# Shaping a minibinder for a DUF192 domain

A tryptophan on a beta strand is the landmark of this site, with a short, arginine-bearing helix and several loops nearby. The target is a DUF192 domain-containing protein from Sphingomonadales, and the binder is a 65-residue minibinder. All structures and changes in binding described here are computed predictions, not measurements.

Target sequence: MKSILGPVLLSLMATGLAAGGCTPSAEQPKAAASETTATRHPVSGLAIVPVTLTIDGKTHEIAAEYAGTPQERARGLMFRTELGADEGMIFDFSTTDSQPSRQGFWMKNTVIPLDIIFVKVDGTIDTIGANAEPYSLESVRSTGPVMYVLELAGGRAAELGLEAGDKVTFTAPAG

Starting binder: MFSDSDNELVFSYKNKDGEEIWVLAYKEKGSDKYRIYDFLKDEELDETAESKEEILAKLKAIFGL

Predicted starting complex, target first:
């Protein structure tokens, strides 16, 4: 039983478009753009956020997976076999910690070398644990209280000339 | 990766059979209790704890240490 009552719906398509005005469509692209621009890392499922490094007044952007929960932070980059030169992971402790603290990071189950960059609450680098050894259970530690940690591929901080005192800034994803 | 602050503690131990015990004890923002997450099972345990000593006691009981 197929109804041909569908022709009554044709009046819906004539509105606005037949007026000949240069009206923007009711489907302004913002809705489609927001649905197509969601960025999640294909391996971890974590949101990817831009992290800006400011080195001697010049900026460099890292596409970083955002680790905001205790479980995400503790898992980190374990078992990851690849990390691109402009990729990383940003660990955000402000989601659970009201005050910055000393942090220690290890390389348990971490198969690639990493630069571990400890970042104070004001966004300045406290210290850099360069080229942390894969699989090492020794803690790489900040020297003072920090609120964030940025991990890059091992050696990348040296390539960029990144040092203690340089700036690391980002905006946590909505959620 | 693991922070060694009082808010997030990782315990990694091998039992007498050589099986790994790998857990995270963590506090949620605004809470003074630890929750316990088992990495190998990918699940939260029902147990909570109020101190590092209590975490260790509960891990011993749960995992037969």
């Amino acid at each position: 039983m197929k109804s041909i009552l569908g022709p009554v719906l044709l009046s819906l398509m004539a509105t606005g478009l037949a007026a000949g005005g240069c009206t923007p469509s009711a489907e302004q692209p913002k809705a489609a753009a927001s649905e197509t621009t969601a960025t999640r890392h294909p391996v971890s499922g974590l949101a990817i956020v831009p992290v800006t490094l400011t080195i001697d007044g010049k900026t460099h952007e890292i596409a970083a997976e955002y680790a905001g929960t205790p479980q995400e932070r503790a898992r980190g980059l374990m078992f990851r076999t690849e990390l691109g030169a402009d990729e990383g992971m940003i660990f955000d402790f402000s989601t659970t910690d009201s005050q910055p603290s000393r942090q220690g990071f290890w390389m348990k189950n971490t198969v690639i070398p990493l630069d571990i960059i400890f970042v104070k609450v004001d966004g300045t680098i406290d210290t850099i644990g360069a080229n942390a050894e894969p699989y090492s259970l020794e803690s790489v530690r900040s020297t003072g209280p920090v609120m964030y940690v940025l991990e890059l591929a091992g050696g990348r901080a040296a390539e960029l000339g990144l040092e203690a005192g340089d700036k690391v800034t980002f905006t946590a994803p909505a959620g | 990766m693991f922070s060694d602050s009082d808010n997030e503690l990782v315990f990694s131990y091998k039992n007498k059979d050589g099986e790994e015990i790998w857990v995270l004890a963590y506090k949620e923002k605004g809470s003074d209790k630890y929750r316990i997450y088992d990495f190998l099972k990918d699940e939260e345990l029902d147990e909570t704890a109020e101190s590092k000593e209590e975490i260790l006691a509960k891990l011993k009981a749960i995992f037969g240490l």

Each step mutates the reference, meaning the best design so far. Residues numbered 70 or higher belong to the target; lower numbers and all mutations belong to the binder.

## Step 1: F39Y and E44Q

Q: True or false: the F39Y/E44Q variant is predicted to outperform the reference.

A: False, the two roughly tie, so the reference stays. In a binder loop, F39 rests against the target's helical A74 and R75. Tyrosine keeps A74, trades R75 for Q71 and hydrogen-bonds to the Q71 backbone. On strand 5, Q44 loses the hydrogen bond that E44 makes to Q71. Gain and loss may cancel.

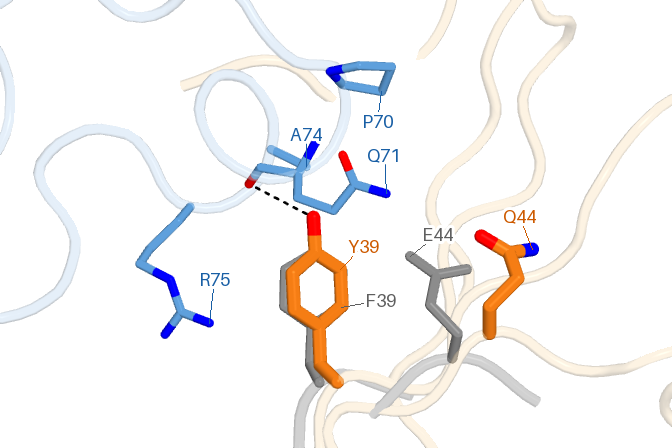
F39Y and E44Q beside target Q71, A74 and R75, with old side chains gray, new ones orange and target residues blue. Here and below, any dashes link polar atoms that lie close in one sampled model; the text goes by what most predictions agree on, which may be fewer bonds.

## Step 2: S3A, D4A and Y26S

Q: If S3A, D4A and Y26S were the only differences from the reference, would predicted binding remain the same?

A: No, it would fall sharply. On strand 1, S3 hydrogen-bonds to target Q103 and D4 forms a salt bridge with R141; alanine side chains can do neither. On strand 3, serine replaces the Y26 ring that meets P70 and Q71. The variant cannot be placed reliably, so individual costs are unknown.

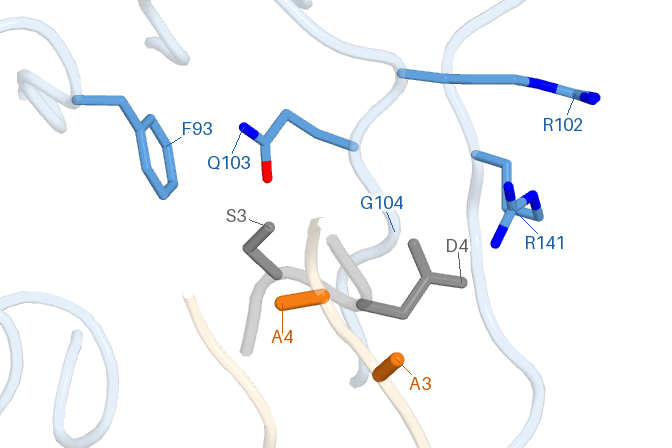
S3A and D4A with target Q103, G104 and R141.

## Step 3: E8I and E44D

Q: Are E8I and E44D likely to harm predicted binding?

A: Yes, severely, and no dependable complex emerges. E8, on strand 2, lies against target P70 and pairs with R73, a charge interaction isoleucine cannot supply. Aspartate at 44 may be too short to reach Q71. Since that bond disappears in the step 1 tie, E8I is the likelier cause.

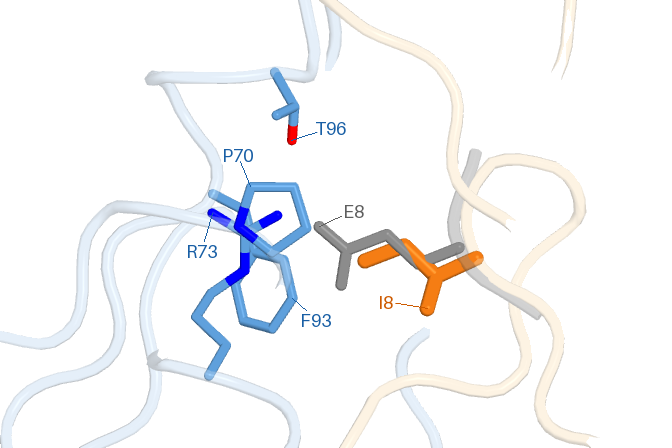
E8I with target P70 and R73.

## Step 4: S3L and E20G

Q: Tag the predicted binding of the S3L/E20G variant: better, worse or tie.

A: Worse. Leucine lacks the hydroxyl of S3, and glycine removes the strand 3 carboxylate that pairs with target K108. Either polar loss could matter, but the binding geometry is too uncertain to tell.

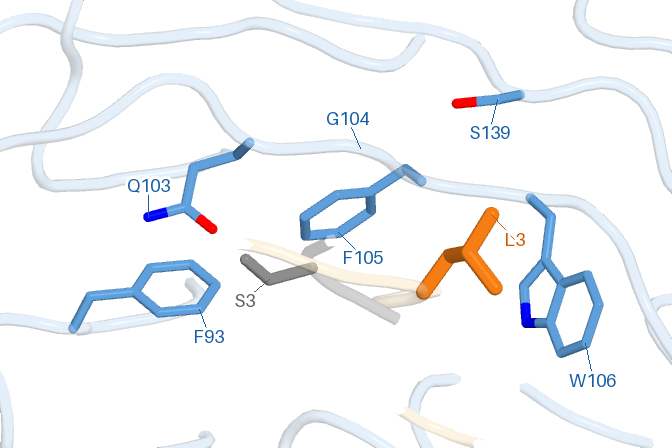
S3L with target Q103, G104, W106 and S139.

## Step 5: F2A and I55A

Q: Briefly: what do F2A and I55A do to predicted binding?

A: They improve it greatly, and the variant becomes the reference. F2, on strand 1, leans on target W106. A2 instead nestles against R73, F93 and F105 and makes a backbone hydrogen bond with R73, while binder M1 gains contact with A74, R75 and M78. Removing the ring plausibly lets the strand settle closer. Position 55, in the binder's helix, has no lasting target contact, though I55A may contribute indirectly.

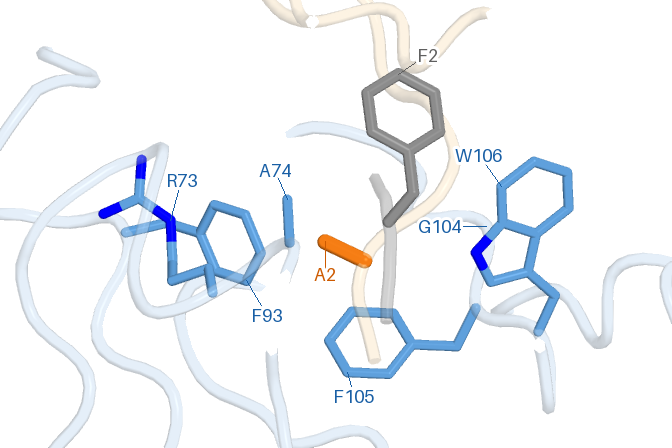
F2A with target R73, F93, F105 and W106.

## Step 6: Y26F, Y37L and F39Y

Q: What is the predicted verdict on Y26F, Y37L and F39Y?

A: Strongly detrimental, with no trustworthy placement on the target. All three positions face the target helix: Y26 meets P70, Y37 on strand 4 meets Q71, and F39 covers Q71, A74 and R75. F39Y is tolerated in step 1, which casts suspicion on the lost hydroxyl at 26 or ring at 37, although the reference has since changed.

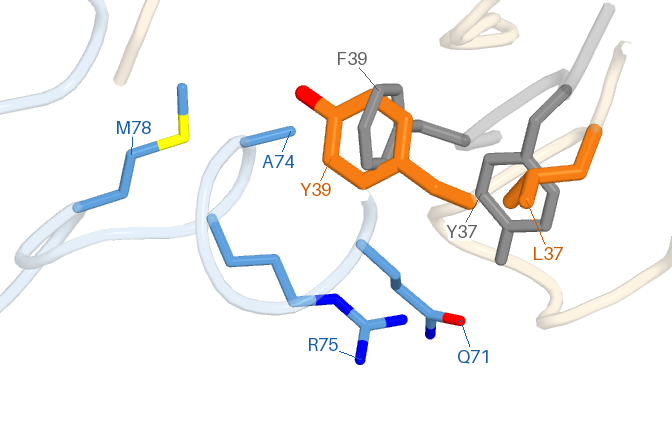
Y37L and F39Y with target Q71, A74 and R75.

## Step 7: S3E and Y34F

Q: True or false: the S3E/Y34F variant is expected to bind better than the reference.

A: True, and both mutations carry forward. In the outgoing reference, S3 pairs backbones with target G104, touches W106 and hydrogen-bonds to S139. E3 keeps these, gives up a side-chain bond to G104 and adds contact with F105. Glutamate may suit this spot by laying its carbon chain along the aromatics while offering a polar tip. Loop position 34 stays off the interface, but its share is untested.

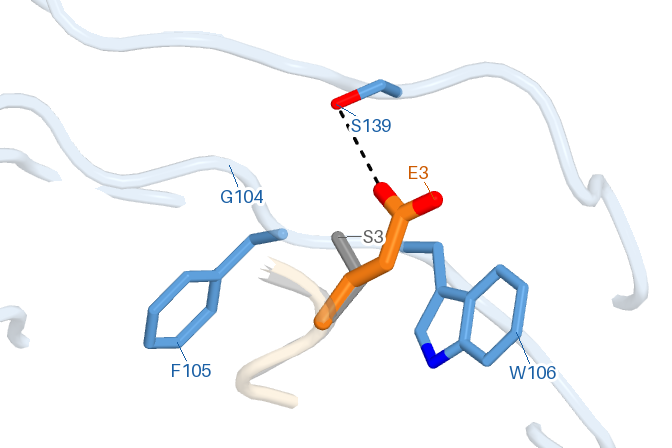
S3E with target G104, F105, W106 and S139.

## Step 8: E3R, S5D and Y26W

Q: With only E3R, S5D and Y26W changed, would computed binding remain the same?

A: No, it would drop steeply, leaving no credible bound arrangement. Arginine reverses the charge beside target S139. Aspartate adds charge on strand 1, where S5 only grazes S101, R102 and Q103, and tryptophan enlarges the ring against P70. Any of these could disturb the fit.

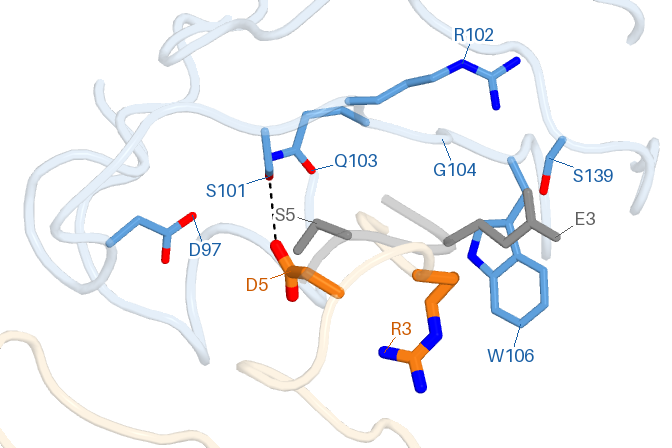
E3R and S5D with target S101, R102, Q103, W106 and S139.

## Step 9: Y13L, K14T and L59I

Q: Are Y13L, K14T and L59I expected to harm binding?

A: No, they are predicted to help, and all three enter the reference. Positions 13 and 14 on strand 2 and 59 in the helix make no persistent target contact before or after. Binder D6 merely loosens its contact with target S101, so the contacts do not explain the gain. An effect on the binder's own fold is possible.

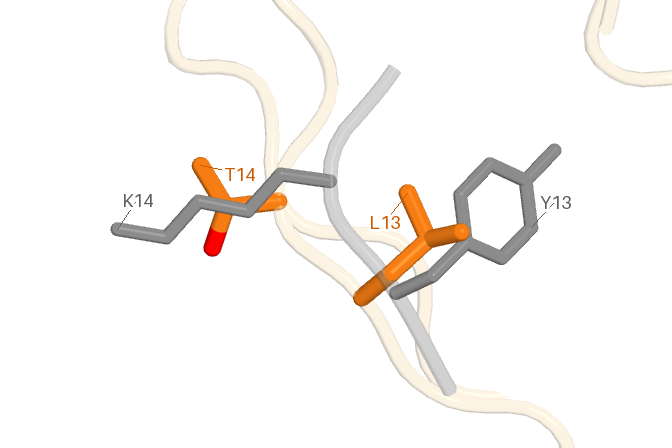
Y13L and K14T, with no target residue near enough to draw.

## Step 10: E28V and F39I

Q: Tag the E28V/F39I variant's modelled binding: better, worse or tie.

A: Worse. I39 makes a backbone hydrogen bond to target R75 but loses the ring's packing across Q71, A74 and R75. Binder M1 also slips from G76 and F91, and A2 from F93. Loop residue E28 only brushes T96, so the lost aromatic cover seems the likelier cause.

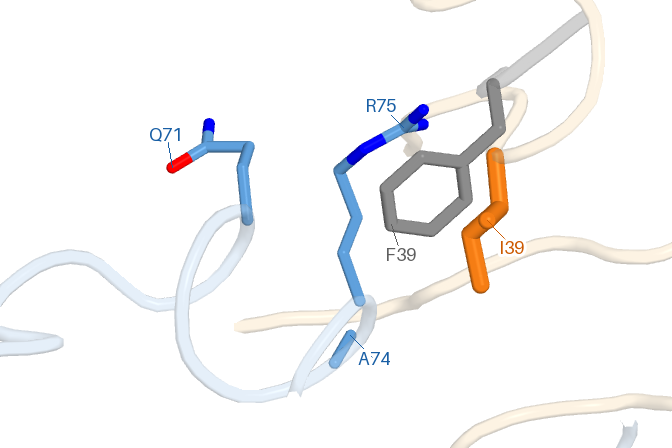
F39I with target Q71, A74 and R75.

## Step 11: W22E and K29T

Q: Briefly: W22E, K29T and predicted binding?

A: They impair it. W22, on strand 3, spreads over target R75 and M78, whereas glutamate touches only K108. In a loop, K29 hydrogen-bonds to the S94 backbone and lies along T96; the shorter threonine bonds to the T95 backbone instead. New bonds from binder Y26 and Y37 to the target helix apparently cannot offset the lost packing.

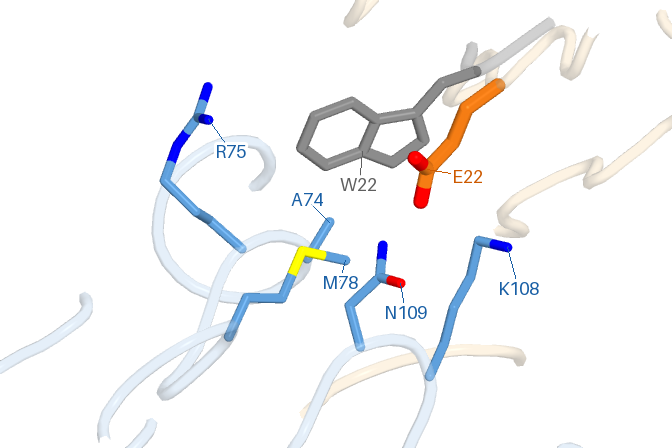
W22E with target R75, M78 and K108.

## Step 12: A2K and E3A

Q: What is the computed verdict on A2K and E3A?

A: Very detrimental. K2 keeps alanine's contacts and adds a hydrogen bond to target Q103. A3 retains the backbone pairing and aromatic contacts but loses the bond to S139, and binder M1 leaves G76. The missing polar tip, or a positive lysine beside R73, could be responsible; this pair cannot separate them.

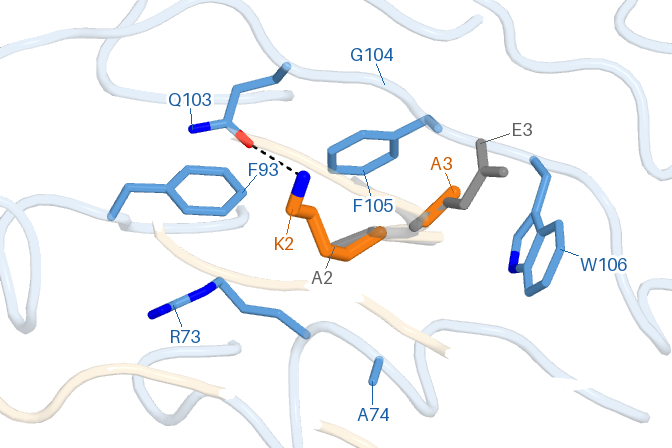
A2K and E3A with target R73, Q103, F105 and W106.

## Step 13: E8Q, W22R and F39V

Q: True or false: the E8Q/W22R/F39V variant is modelled to outperform the reference.

A: False, it falls far behind. Q8 loses the salt bridge with target R73 and the contact with P70. R22 abandons R75 and M78 and, despite a hydrogen bond to N109, brings positive charge close to K108. V39 keeps A74 and R75 but misses Q71. Poorer charge matching and less aromatic cover probably add up.

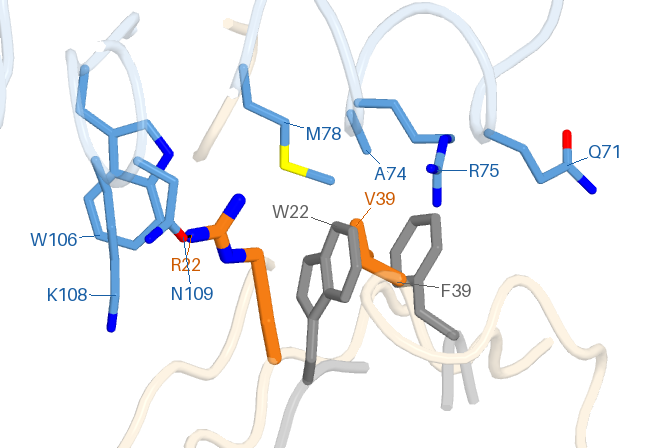
W22R and F39V with target Q71, R75, M78, K108 and N109.

## Step 14: N7L, V10D and Y26E

Q: If only N7L, V10D and Y26E changed, would predicted binding hold steady?

A: No, it would decrease greatly. Leucine cannot reproduce the hydrogen bond from loop residue N7 to target D97. The other mutations put charges against nonpolar rings, where V10 on strand 2 meets W106 and Y26 meets P70. These mismatches are inferred, since the variant's position is unresolved.

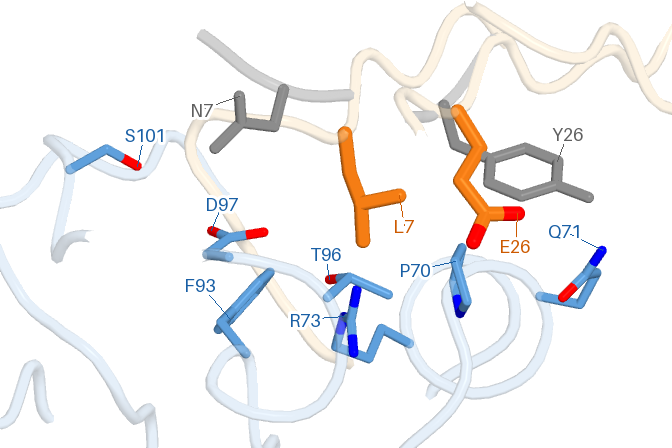
N7L and Y26E with target P70, Q71 and D97, the variant laid onto the earlier design's pose.

## Step 15: E3F and V10R

Q: Are E3F and V10R likely to harm modelled binding?

A: Yes, badly. F3 holds none of glutamate's contacts, including the backbone pairing with target G104. R10 meets A74 in place of W106, and binder M1 loses A74, R75 and G76. The larger side chains appear to displace strand 1.

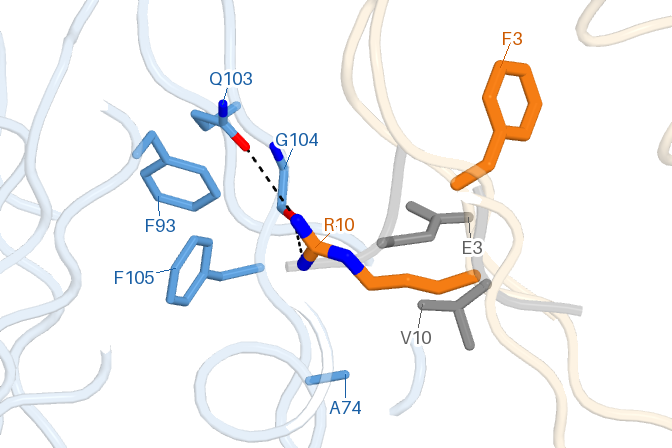
E3F and V10R with target A74, G104 and F105, the old binder laid onto the new pose.

## Step 16: M1L, D4E and E28M

Q: Tag the M1L/D4E/E28M variant's expected binding: better, worse or tie.

A: Tie, so the reference stays. At the start of strand 1, L1 keeps methionine's backbone bonds to target W106 and E151 and its packing with A74, R75, M78 and W106, but loses G76, F91 and K108. E4 preserves the R141 salt bridge, and M28 settles against T96. Similar chemistry seems to maintain the main interactions.

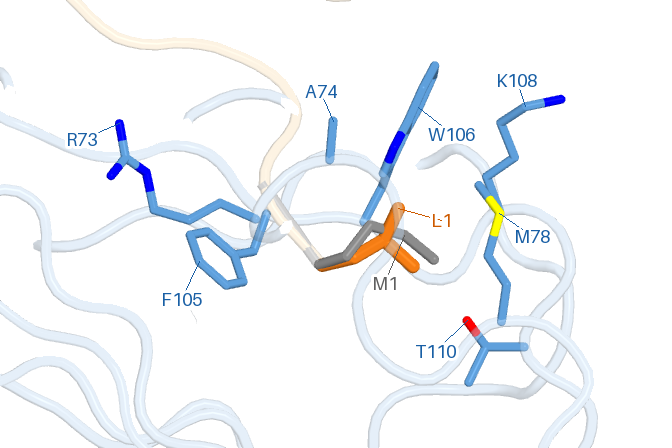
M1L with target A74, M78, W106 and K108.

## Step 17: D6T, N7R and W22M

Q: Briefly: what do D6T, N7R and W22M mean for predicted binding?

A: They weaken it, even though R7 forms a salt bridge with target D97 and bonds to the T96 backbone. Loop position 6 remains marginal. M22 keeps M78 but trades R75 for K108, while binder K29 loses its S94 bond and F39 its Q71 contact. Those losses may outweigh the new charge pair.

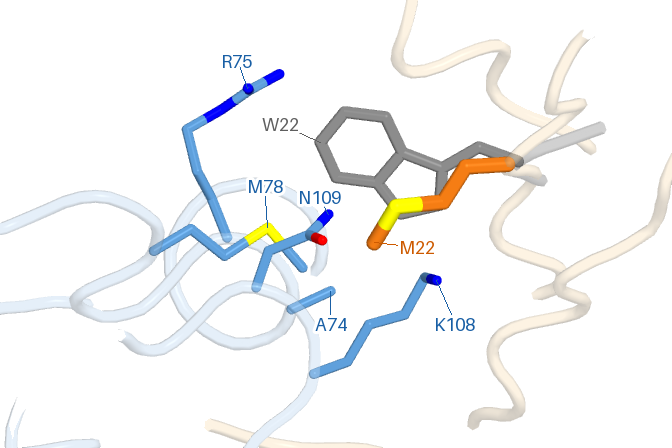
W22M with target R75, M78 and K108.

## The resulting design

The best design comes from step 9 and carries F2A, S3E, Y13L, K14T, Y34F, I55A and L59I. It is predicted to bind far better than the start, with a confidently modelled interface.

Final binder: MAEDSDNELVFSLTNKDGEEIWVLAYKEKGSDKFRIYDFLKDEELDETAESKEEALAKIKAIFGL

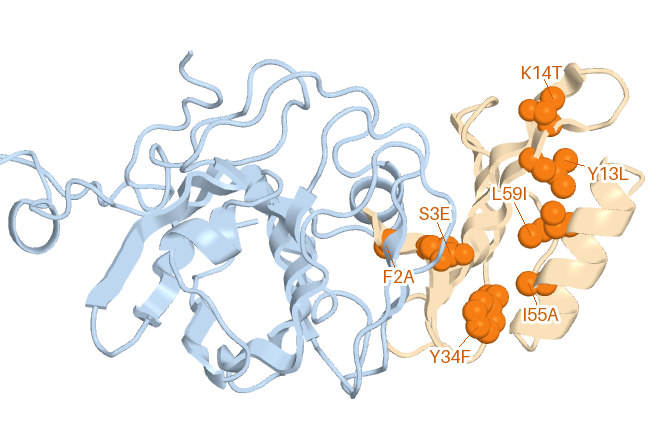
The final complex, with the target pale blue, the binder pale orange and side chains that differ from the start as orange spheres.

## What this target wants

The predictions favor a first binder strand that pairs backbones with target G104 and W106. Along it, they favor methionine or leucine at 1 near M78, a small alanine at 2 against F93 and F105, glutamate at 3 reaching S139, and either acid at 4 facing R141.

Around that strand, the favored designs keep an acidic E8 beside target R73, a nonpolar V10 against W106, and N7 and K29 bonding to the loop from S94 to D97. Aromatic W22, Y26, Y37 and F39 cover the target surface from P70 to M78.

The predictions disfavor variants with large side chains at 2, nonpolar or positive ones at 3, no acid at 8, charge at 10, or no ring at 22, 26, 37 or 39. Because every step combines mutations, these preferences for single positions remain inferences.